Researcher: The target is the competence-specific genes regulator from Gammaproteobacteria: MSDFSDFLREQFSHLGDVSVRRMFGGAGLFCDGLMFALVADEVVYLKVDDHNRAAFEEKELEPFVYQRKAQPVTLSYHRAPEEIFDDPDAARYWGRLALDAAVRGRKT

The starting antibody Fv, numbered sequentially along each chain, is: VH: EVQLVQSGAEVKKPGASVKVSCKASGYTITDYGTHWVRQAPGQGLEWIGGIYLSIDEIKYRQKFQGRVTMTADTSTSTVYMELSSLRSEDTAVYYCARNSYIKSGGYSPILLGVWGQGTLVTVSS VL: DVQVTQSPSSLSASVGDRVTITCRSSQSLLDIFGHYLLSWYLHKPGKAPQLLIYEASNRLSGVPDRFSGSGSGTDFTLTISSLQPEDFATYYCMQDRKTPYTFGQGTKVEIK

Predicted structure:
Amino acid sequence: MSDFSDFLREQFSHLGDVSVRRMFGGAGLFCDGLMFALVADEVVYLKVDDHNRAAFEEKELEPFVYQRKAQPVTLSYHRAPEEIFDDPDAARYWGRLALDAAVRGRKT
Amino acid sequence: EVQLVQSGAEVKKPGASVKVSCKASGYTITDYGTHWVRQAPGQGLEWIGGIYLSIDEIKYRQKFQGRVTMTADTSTSTVYMELSSLRSEDTAVYYCARNSYIKSGGYSPILLGVWGQGTLVTVSS
Amino acid sequence: DVQVTQSPSSLSASVGDRVTITCRSSQSLLDIFGHYLLSWYLHKPGKAPQLLIYEASNRLSGVPDRFSGSGSGTDFTLTISSLQPEDFATYYCMQDRKTPYTFGQGTKVEIK
Repeated sequence: MSDFSDFLREQFSHLGDVSVRRMFGGAGLFCDGLMFALVADEVVYLKVDDHNRAAFEEKELEPFVYQRKAQPVTLSYHRAPEEIFDDPDAARYWGRLALDAAVRGRKT
Repeated sequence: EVQLVQSGAEVKKPGASVKVSCKASGYTITDYGTHWVRQAPGQGLEWIGGIYLSIDEIKYRQKFQGRVTMTADTSTSTVYMELSSLRSEDTAVYYCARNSYIKSGGYSPILLGVWGQGTLVTVSS
Repeated sequence: DVQVTQSPSSLSASVGDRVTITCRSSQSLLDIFGHYLLSWYLHKPGKAPQLLIYEASNRLSGVPDRFSGSGSGTDFTLTISSLQPEDFATYYCMQDRKTPYTFGQGTKVEIK
């Protein structure tokens, strides 16, 4: 079954070896053990921090929100722009932004 | 070599709380999801919730919302489940389980392949 | 919530019998990655559940060949081709397509 996971791994292959790991009805995308994206409800979300947040806010890319104890919890992942799916240069640019945020967030 | 060892049996009165521990060995708990499942006497298996420390994501089954809290202590490799406002119907064996990953083709499904031994919690008036 | 319903709730069988257990989901268990997110567990009193089959049809390493899983969409089957003495247990299907994860009601397989 060549599927969406194979597609996503290929689209972000410029980052290195990308793997997909299922979690809670969705999946995480990992590069070298660092999670840089998540997939939920058929939507791709990219890792965001203070350094790259403005790029996501400028395009009005909303954050991922889920319910915990009947309260919304916002994760530091925002919707990916649609062009990542059919524009390799967009996938490269946005994927690098996300992975760099994940690297900056790595605890020593 | 991968192991989950749970705390011992508990007897509680209605209205009390219980905190069950699940100590992991042979792996790093931040790399995997931990789930809690219970079985009441004469009943089937029931998923309570789970925690994925790598992304600080916690999910609870709706019927336990407001009564259950899942936490972890990475320094002791231990995950906890606390259930409050206990009722007699909370009498059950409580299991922790770790999802496992298959490193094949770059895709890893959810597999509850490693389980603790279970902790009997008895709630009686 | 996604509900899964097993059938039958119990059955009696002899060593060597072929046993079939069904599991029906209230909605499709196909995910966006092309996998059917249905698993089968064996459970004996006093022991932790044991995973047998994942993603509808994949046998976990170490599980005997007599266990097989099949199905797609909403309808799934566990088959034990030749029942052995150690197979008398309760069997559960579980869906992990959506939280909350849900188990079937169980099928108790008893010696005849």

Modeller: The structures, and every verdict on whether binding rises, falls or holds, are computed rather than measured.

Researcher: What do heavy Tyr101His and Tyr107Glu do together?

Modeller: Heavy Tyr101 rests against target Arg21, and heavy Tyr107 against target Val20 and Arg22. The pair is predicted to diminish binding greatly. No reliable pose emerges, so contacts cannot explain the loss, and the start remains the running best.

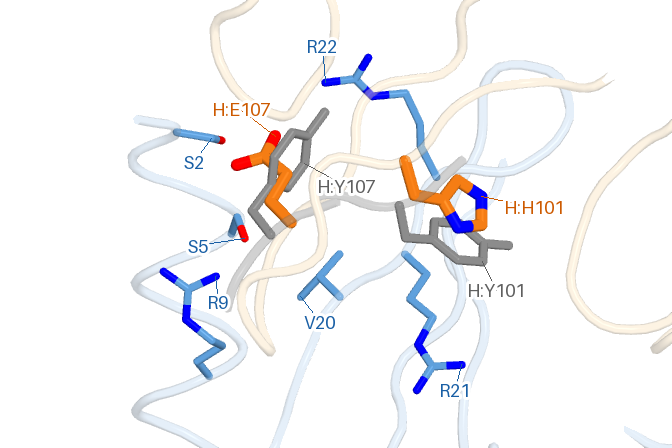
Heavy Tyr101His and Tyr107Glu near target Val20, Arg21 and Arg22, with old side chains gray, new ones orange and target residues blue. The close-ups each come from a single predicted structure, whose polar contacts are dashed; some don't hold up in repeat predictions, and the text doesn't count them.

Researcher: And heavy Tyr101Lys alone, replacing that ring against target Arg21?

Modeller: It is predicted to diminish binding and is dropped. The lysine puts a positive charge beside target Arg21, and repulsion probably outweighs a new backbone hydrogen bond from heavy Asp31 to that arginine.

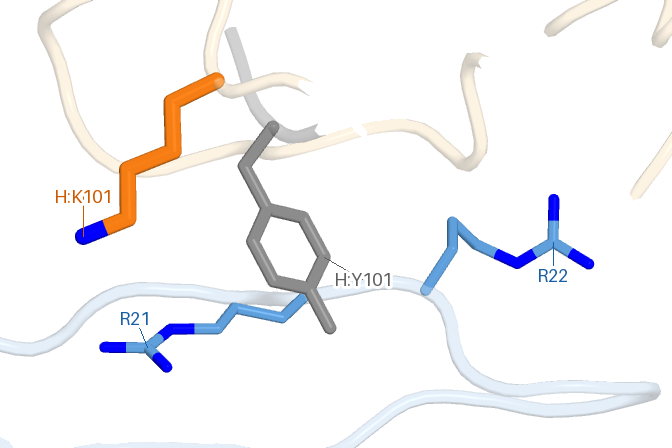
Heavy Tyr101Lys beside target Arg21 and Arg22.

Researcher: What about heavy Glu57Leu, in CDR-H2?

Modeller: The glutamate lies against target Phe24 and Tyr66. Leucine is predicted to boost binding, making this the running best. It touches the same rings, which likely suit a hydrocarbon better than a carboxylate that must shed water. Nearby, heavy Ile55 trades target Met23 for Tyr77, and heavy Val68 gains a backbone hydrogen bond to target Lys69.

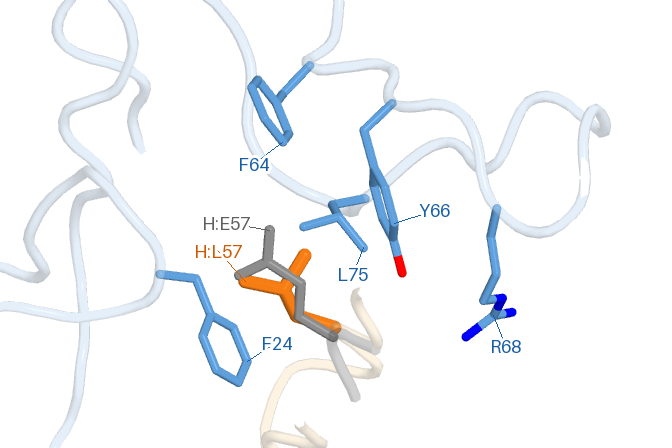
Heavy Glu57Leu among target Phe24, Tyr66 and Leu75.

Researcher: How does heavy Leu112Ile fare on that background?

Modeller: This CDR-H3 leucine has no lasting contact with the target. Predicted binding stays about the same, and the mutation is not kept. Isoleucine makes no stable contact either, which probably explains the indifference.

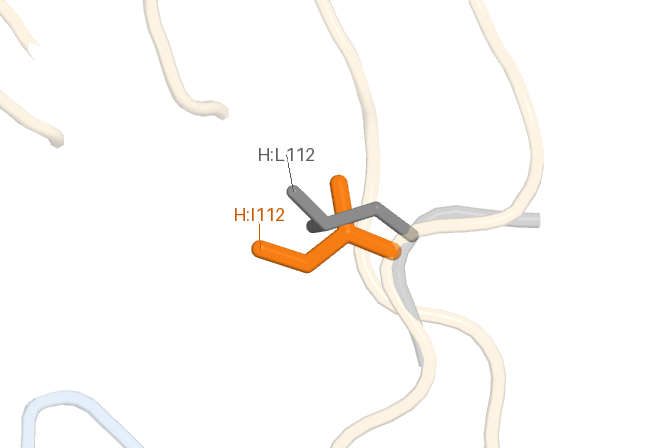
Heavy Leu112Ile, with no target residue near enough to draw.

Researcher: What happens with heavy Ile58Leu plus light His35Ser?

Modeller: Heavy Ile58 makes a backbone hydrogen bond to target Tyr66 and leans on target Arg68, while light His35 grazes target Met1 and Ser2. This mutant is predicted to diminish binding sharply and is set aside. The leucine keeps the isoleucine's contacts, the serine has no steady partner, and heavy Tyr60 loses touch with target Arg68. These shifts hardly explain so large a drop, and neither mutation can be singled out.

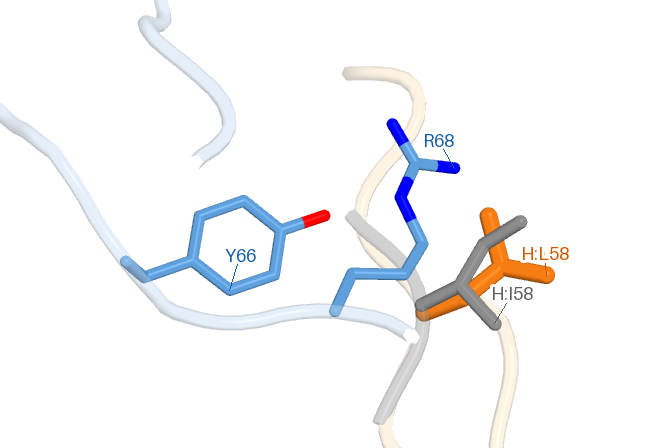
Heavy Ile58Leu beside target Tyr66 and Arg68.

Researcher: And heavy Gly33Ile with heavy Ser54Leu?

Modeller: Neither original residue, in CDR-H1 and CDR-H2 respectively, touches the target consistently. Together the mutations are predicted to boost binding, and both join the running best. Heavy Ile33 meets target Met23 and Phe24, and heavy Leu54 reaches target Phe30, although heavy His35 and Tyr52 lose contact with target Phe24. Covering more nonpolar surface is the likely benefit, but each mutation's share is unknown.

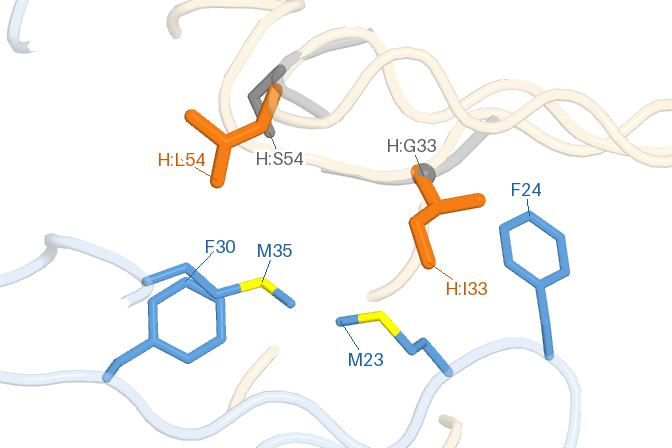
Heavy Gly33Ile and Ser54Leu with target Met23, Phe24, Phe30 and Met35.

Researcher: What comes of heavy Gly50Ile and light Thr99Arg?

Modeller: Heavy Gly50 just brushes target Phe24, and light Thr99, in CDR-L3, sits against the same ring. The combination is predicted to diminish binding severely, so neither is retained. There is no dependable pose to inspect, though added bulk or charge around that ring is a plausible cause.

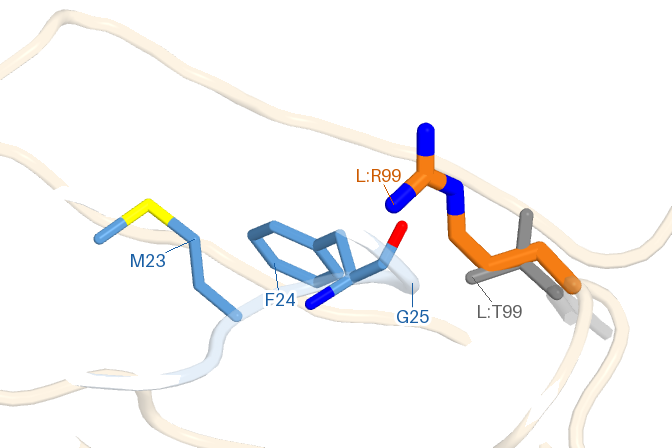
Light Thr99Arg, overlaid on the earlier design's pose, near target Met23, Phe24 and Gly25.

Researcher: Suppose that threonine against target Phe24 changes alone, as light Thr99Val?

Modeller: Binding is predicted to hold roughly steady, and threonine stays. Valine has a similar shape and touches the same ring, suggesting that the hydroxyl contributes little.

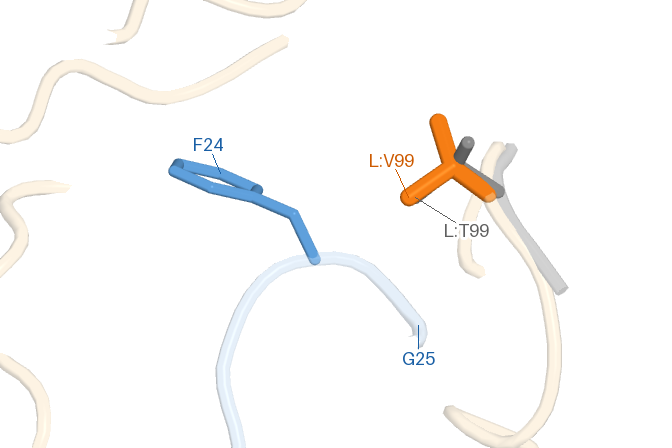
Light Thr99Val beside target Phe24 and Gly25.

Researcher: How about heavy Gly106Arg with light Ile32Val?

Modeller: Heavy Gly106 hydrogen bonds to target Val20, backbone to backbone, and light Ile32 contacts target Phe4 and Glu42. The prediction shows little change in binding, so the running best stands. Valine preserves those contacts, and arginine keeps the backbone bond, which needs no particular side chain. It also lies against target Arg9, where like charges may cancel any gain from packing.

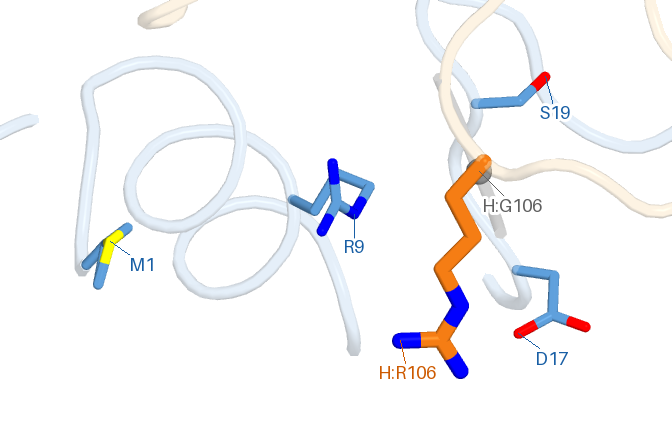
Heavy Gly106Arg near target Arg9, Asp17 and Ser19.

Researcher: What do heavy Lys103Asp and light His35Tyr do?

Modeller: The CDR-H3 lysine has no regular target partner, and the CDR-L1 histidine only skims target Met1 and Ser2. Predicted binding is essentially unchanged, and neither mutation carries forward. The aspartate forms a salt bridge with target Arg21, and the tyrosine settles against target Met1 and Ser2. Perhaps these contacts only repay the cost of displacing water and ordering a chain end.

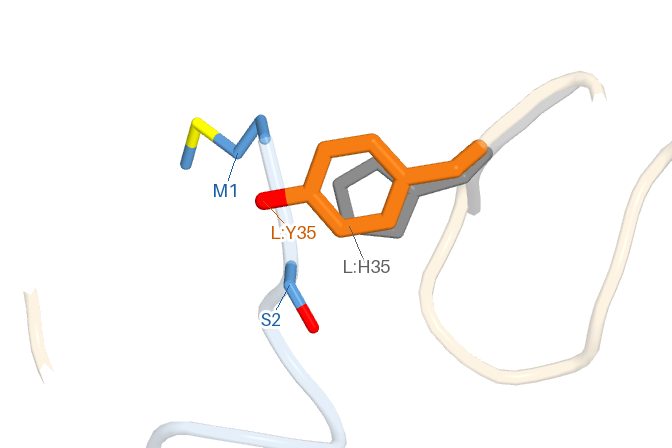
Light His35Tyr beside target Met1 and Ser2.

Researcher: And heavy Ile110Glu?

Modeller: This CDR-H3 isoleucine touches target Arg22 and Met23. Glutamate is predicted to boost binding and enters the running best. It keeps only the contact with target Arg22, whose positive charge probably favors an acidic neighbor, although no salt bridge between them appears. Heavy Tyr101 gains a hydrogen bond to that arginine's backbone and heavy His35 returns to target Phe24, while heavy Leu54 leaves target Phe30.

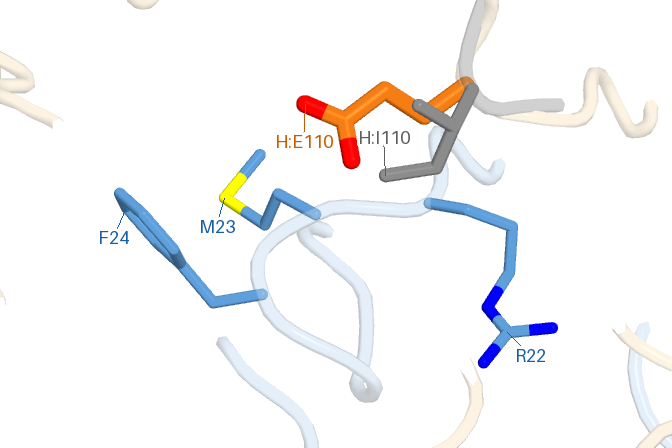
Heavy Ile110Glu with target Arg22, Met23 and Phe24.

Researcher: With that glutamate in place, what does light Thr99Val do?

Modeller: The threonine still lies against target Phe24. Again the mutation is predicted to leave binding about level, and it is not adopted. Valine maintains the contact, consistent with size and shape mattering more here than the hydroxyl.

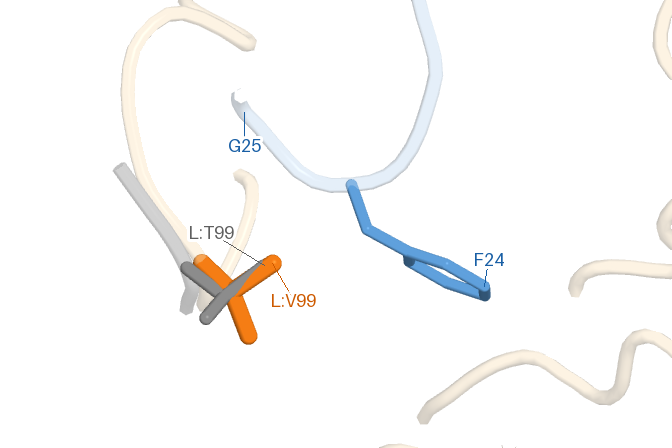
Light Thr99Val next to target Phe24 and Gly25.

Researcher: What about heavy Leu57Asp together with light Tyr101Ile?

Modeller: Heavy Leu57 now nestles among target Phe24, Tyr66 and Leu75. Light Tyr101 presses on target Phe24 and hydrogen bonds to its backbone. Replacing both is predicted to diminish binding, so they stay. Aspartate keeps the leucine's neighbors and adds a hydrogen bond to target Tyr66, but isoleucine makes no lasting contact. Losing the tyrosine's grip, returning an acid to a nonpolar patch, or both could be responsible.

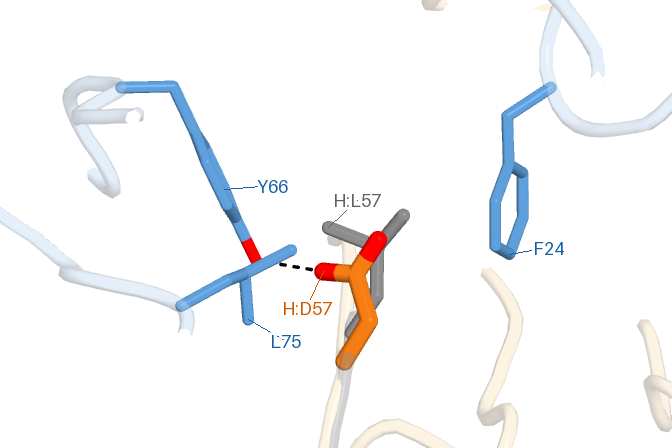
Heavy Leu57Asp among target Phe24, Tyr66 and Leu75.

Researcher: How do light Phe33Leu and Gly34Phe fare?

Modeller: In CDR-L1, light Phe33 touches target Phe4, Ser5, Val20, Arg22, Ala27 and Val39, while light Gly34 scarcely reaches target Ser2. Modelled binding comes out much the same, and the running best is unaltered. Leucine retains only target Phe4 and Ser5, and the new phenylalanine meets target Asp3. The gain may offset the loss, but the pair cannot establish that.

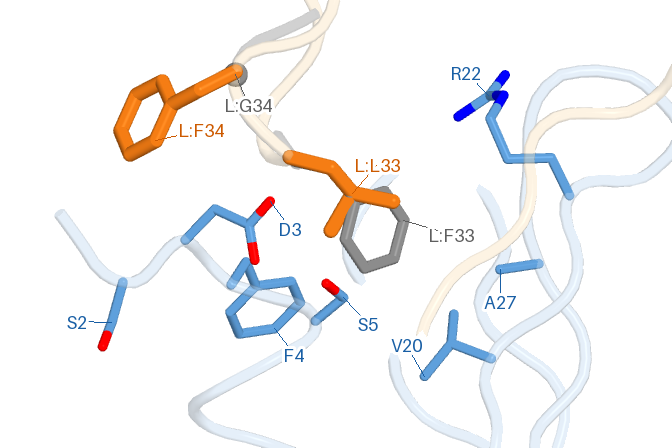
Light Phe33Leu and Gly34Phe near target Asp3, Phe4, Ser5, Val20 and Arg22.

Researcher: Which design is best overall?

Modeller: The one carrying heavy Gly33Ile, Ser54Leu, Glu57Leu and Ile110Glu, which together are predicted to boost binding greatly over the start, with a confidently modelled interface: VH: EVQLVQSGAEVKKPGASVKVSCKASGYTITDYITHWVRQAPGQGLEWIGGIYLLIDLIKYRQKFQGRVTMTADTSTSTVYMELSSLRSEDTAVYYCARNSYIKSGGYSPELLGVWGQGTLVTVSS VL: DVQVTQSPSSLSASVGDRVTITCRSSQSLLDIFGHYLLSWYLHKPGKAPQLLIYEASNRLSGVPDRFSGSGSGTDFTLTISSLQPEDFATYYCMQDRKTPYTFGQGTKVEIK

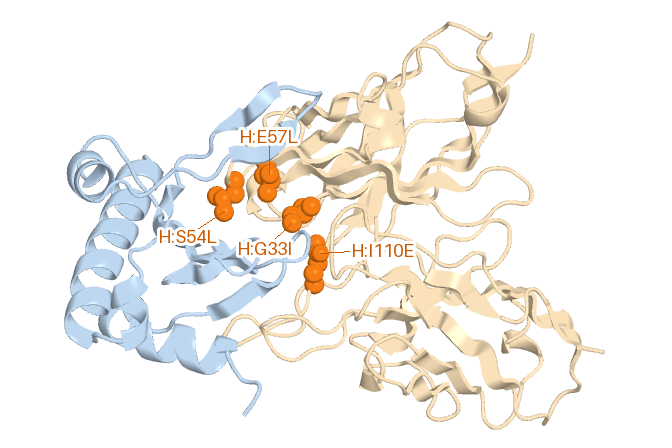
The whole final complex, with the target pale blue, the binder pale orange and side chains that differ from the start as orange spheres.

Researcher: So what does this target want from a binder?

Modeller: The predictions favor nonpolar cover over target Met23, Phe24 and Tyr66. Leucine at heavy 57 has the clearest support, while isoleucine at heavy 33 and leucine at heavy 54 are supported only as a pair. Light Tyr101 and a small branched residue at light 99, threonine or valine, help enclose target Phe24.

At the neighboring basic stretch, they favor tyrosine at heavy 101 against target Arg21, and glutamate at heavy 110 beside target Arg22, which also forms a salt bridge with light Asp31. Heavy Gly106 and Ser108 bond to the target strand through their backbones, with heavy Tyr107 packed between them. On the flanks, heavy Asp56 pairs with target Arg68, heavy Ile58 bonds to target Tyr66, and hydrophobic residues at light 32 and 33 cover target Phe4.

The predictions argue against a positive charge at heavy 101 and an acid at heavy 57. Paired mutations also suggest caution about crowding target Phe24, removing heavy Tyr107 or light Tyr101, and combining heavy Ile58Leu with light His35Ser. Extra contacts alone do not reliably boost predicted binding. The favored pattern is hydrophobic side chains on the aromatic patch and acidic ones beside target Arg22.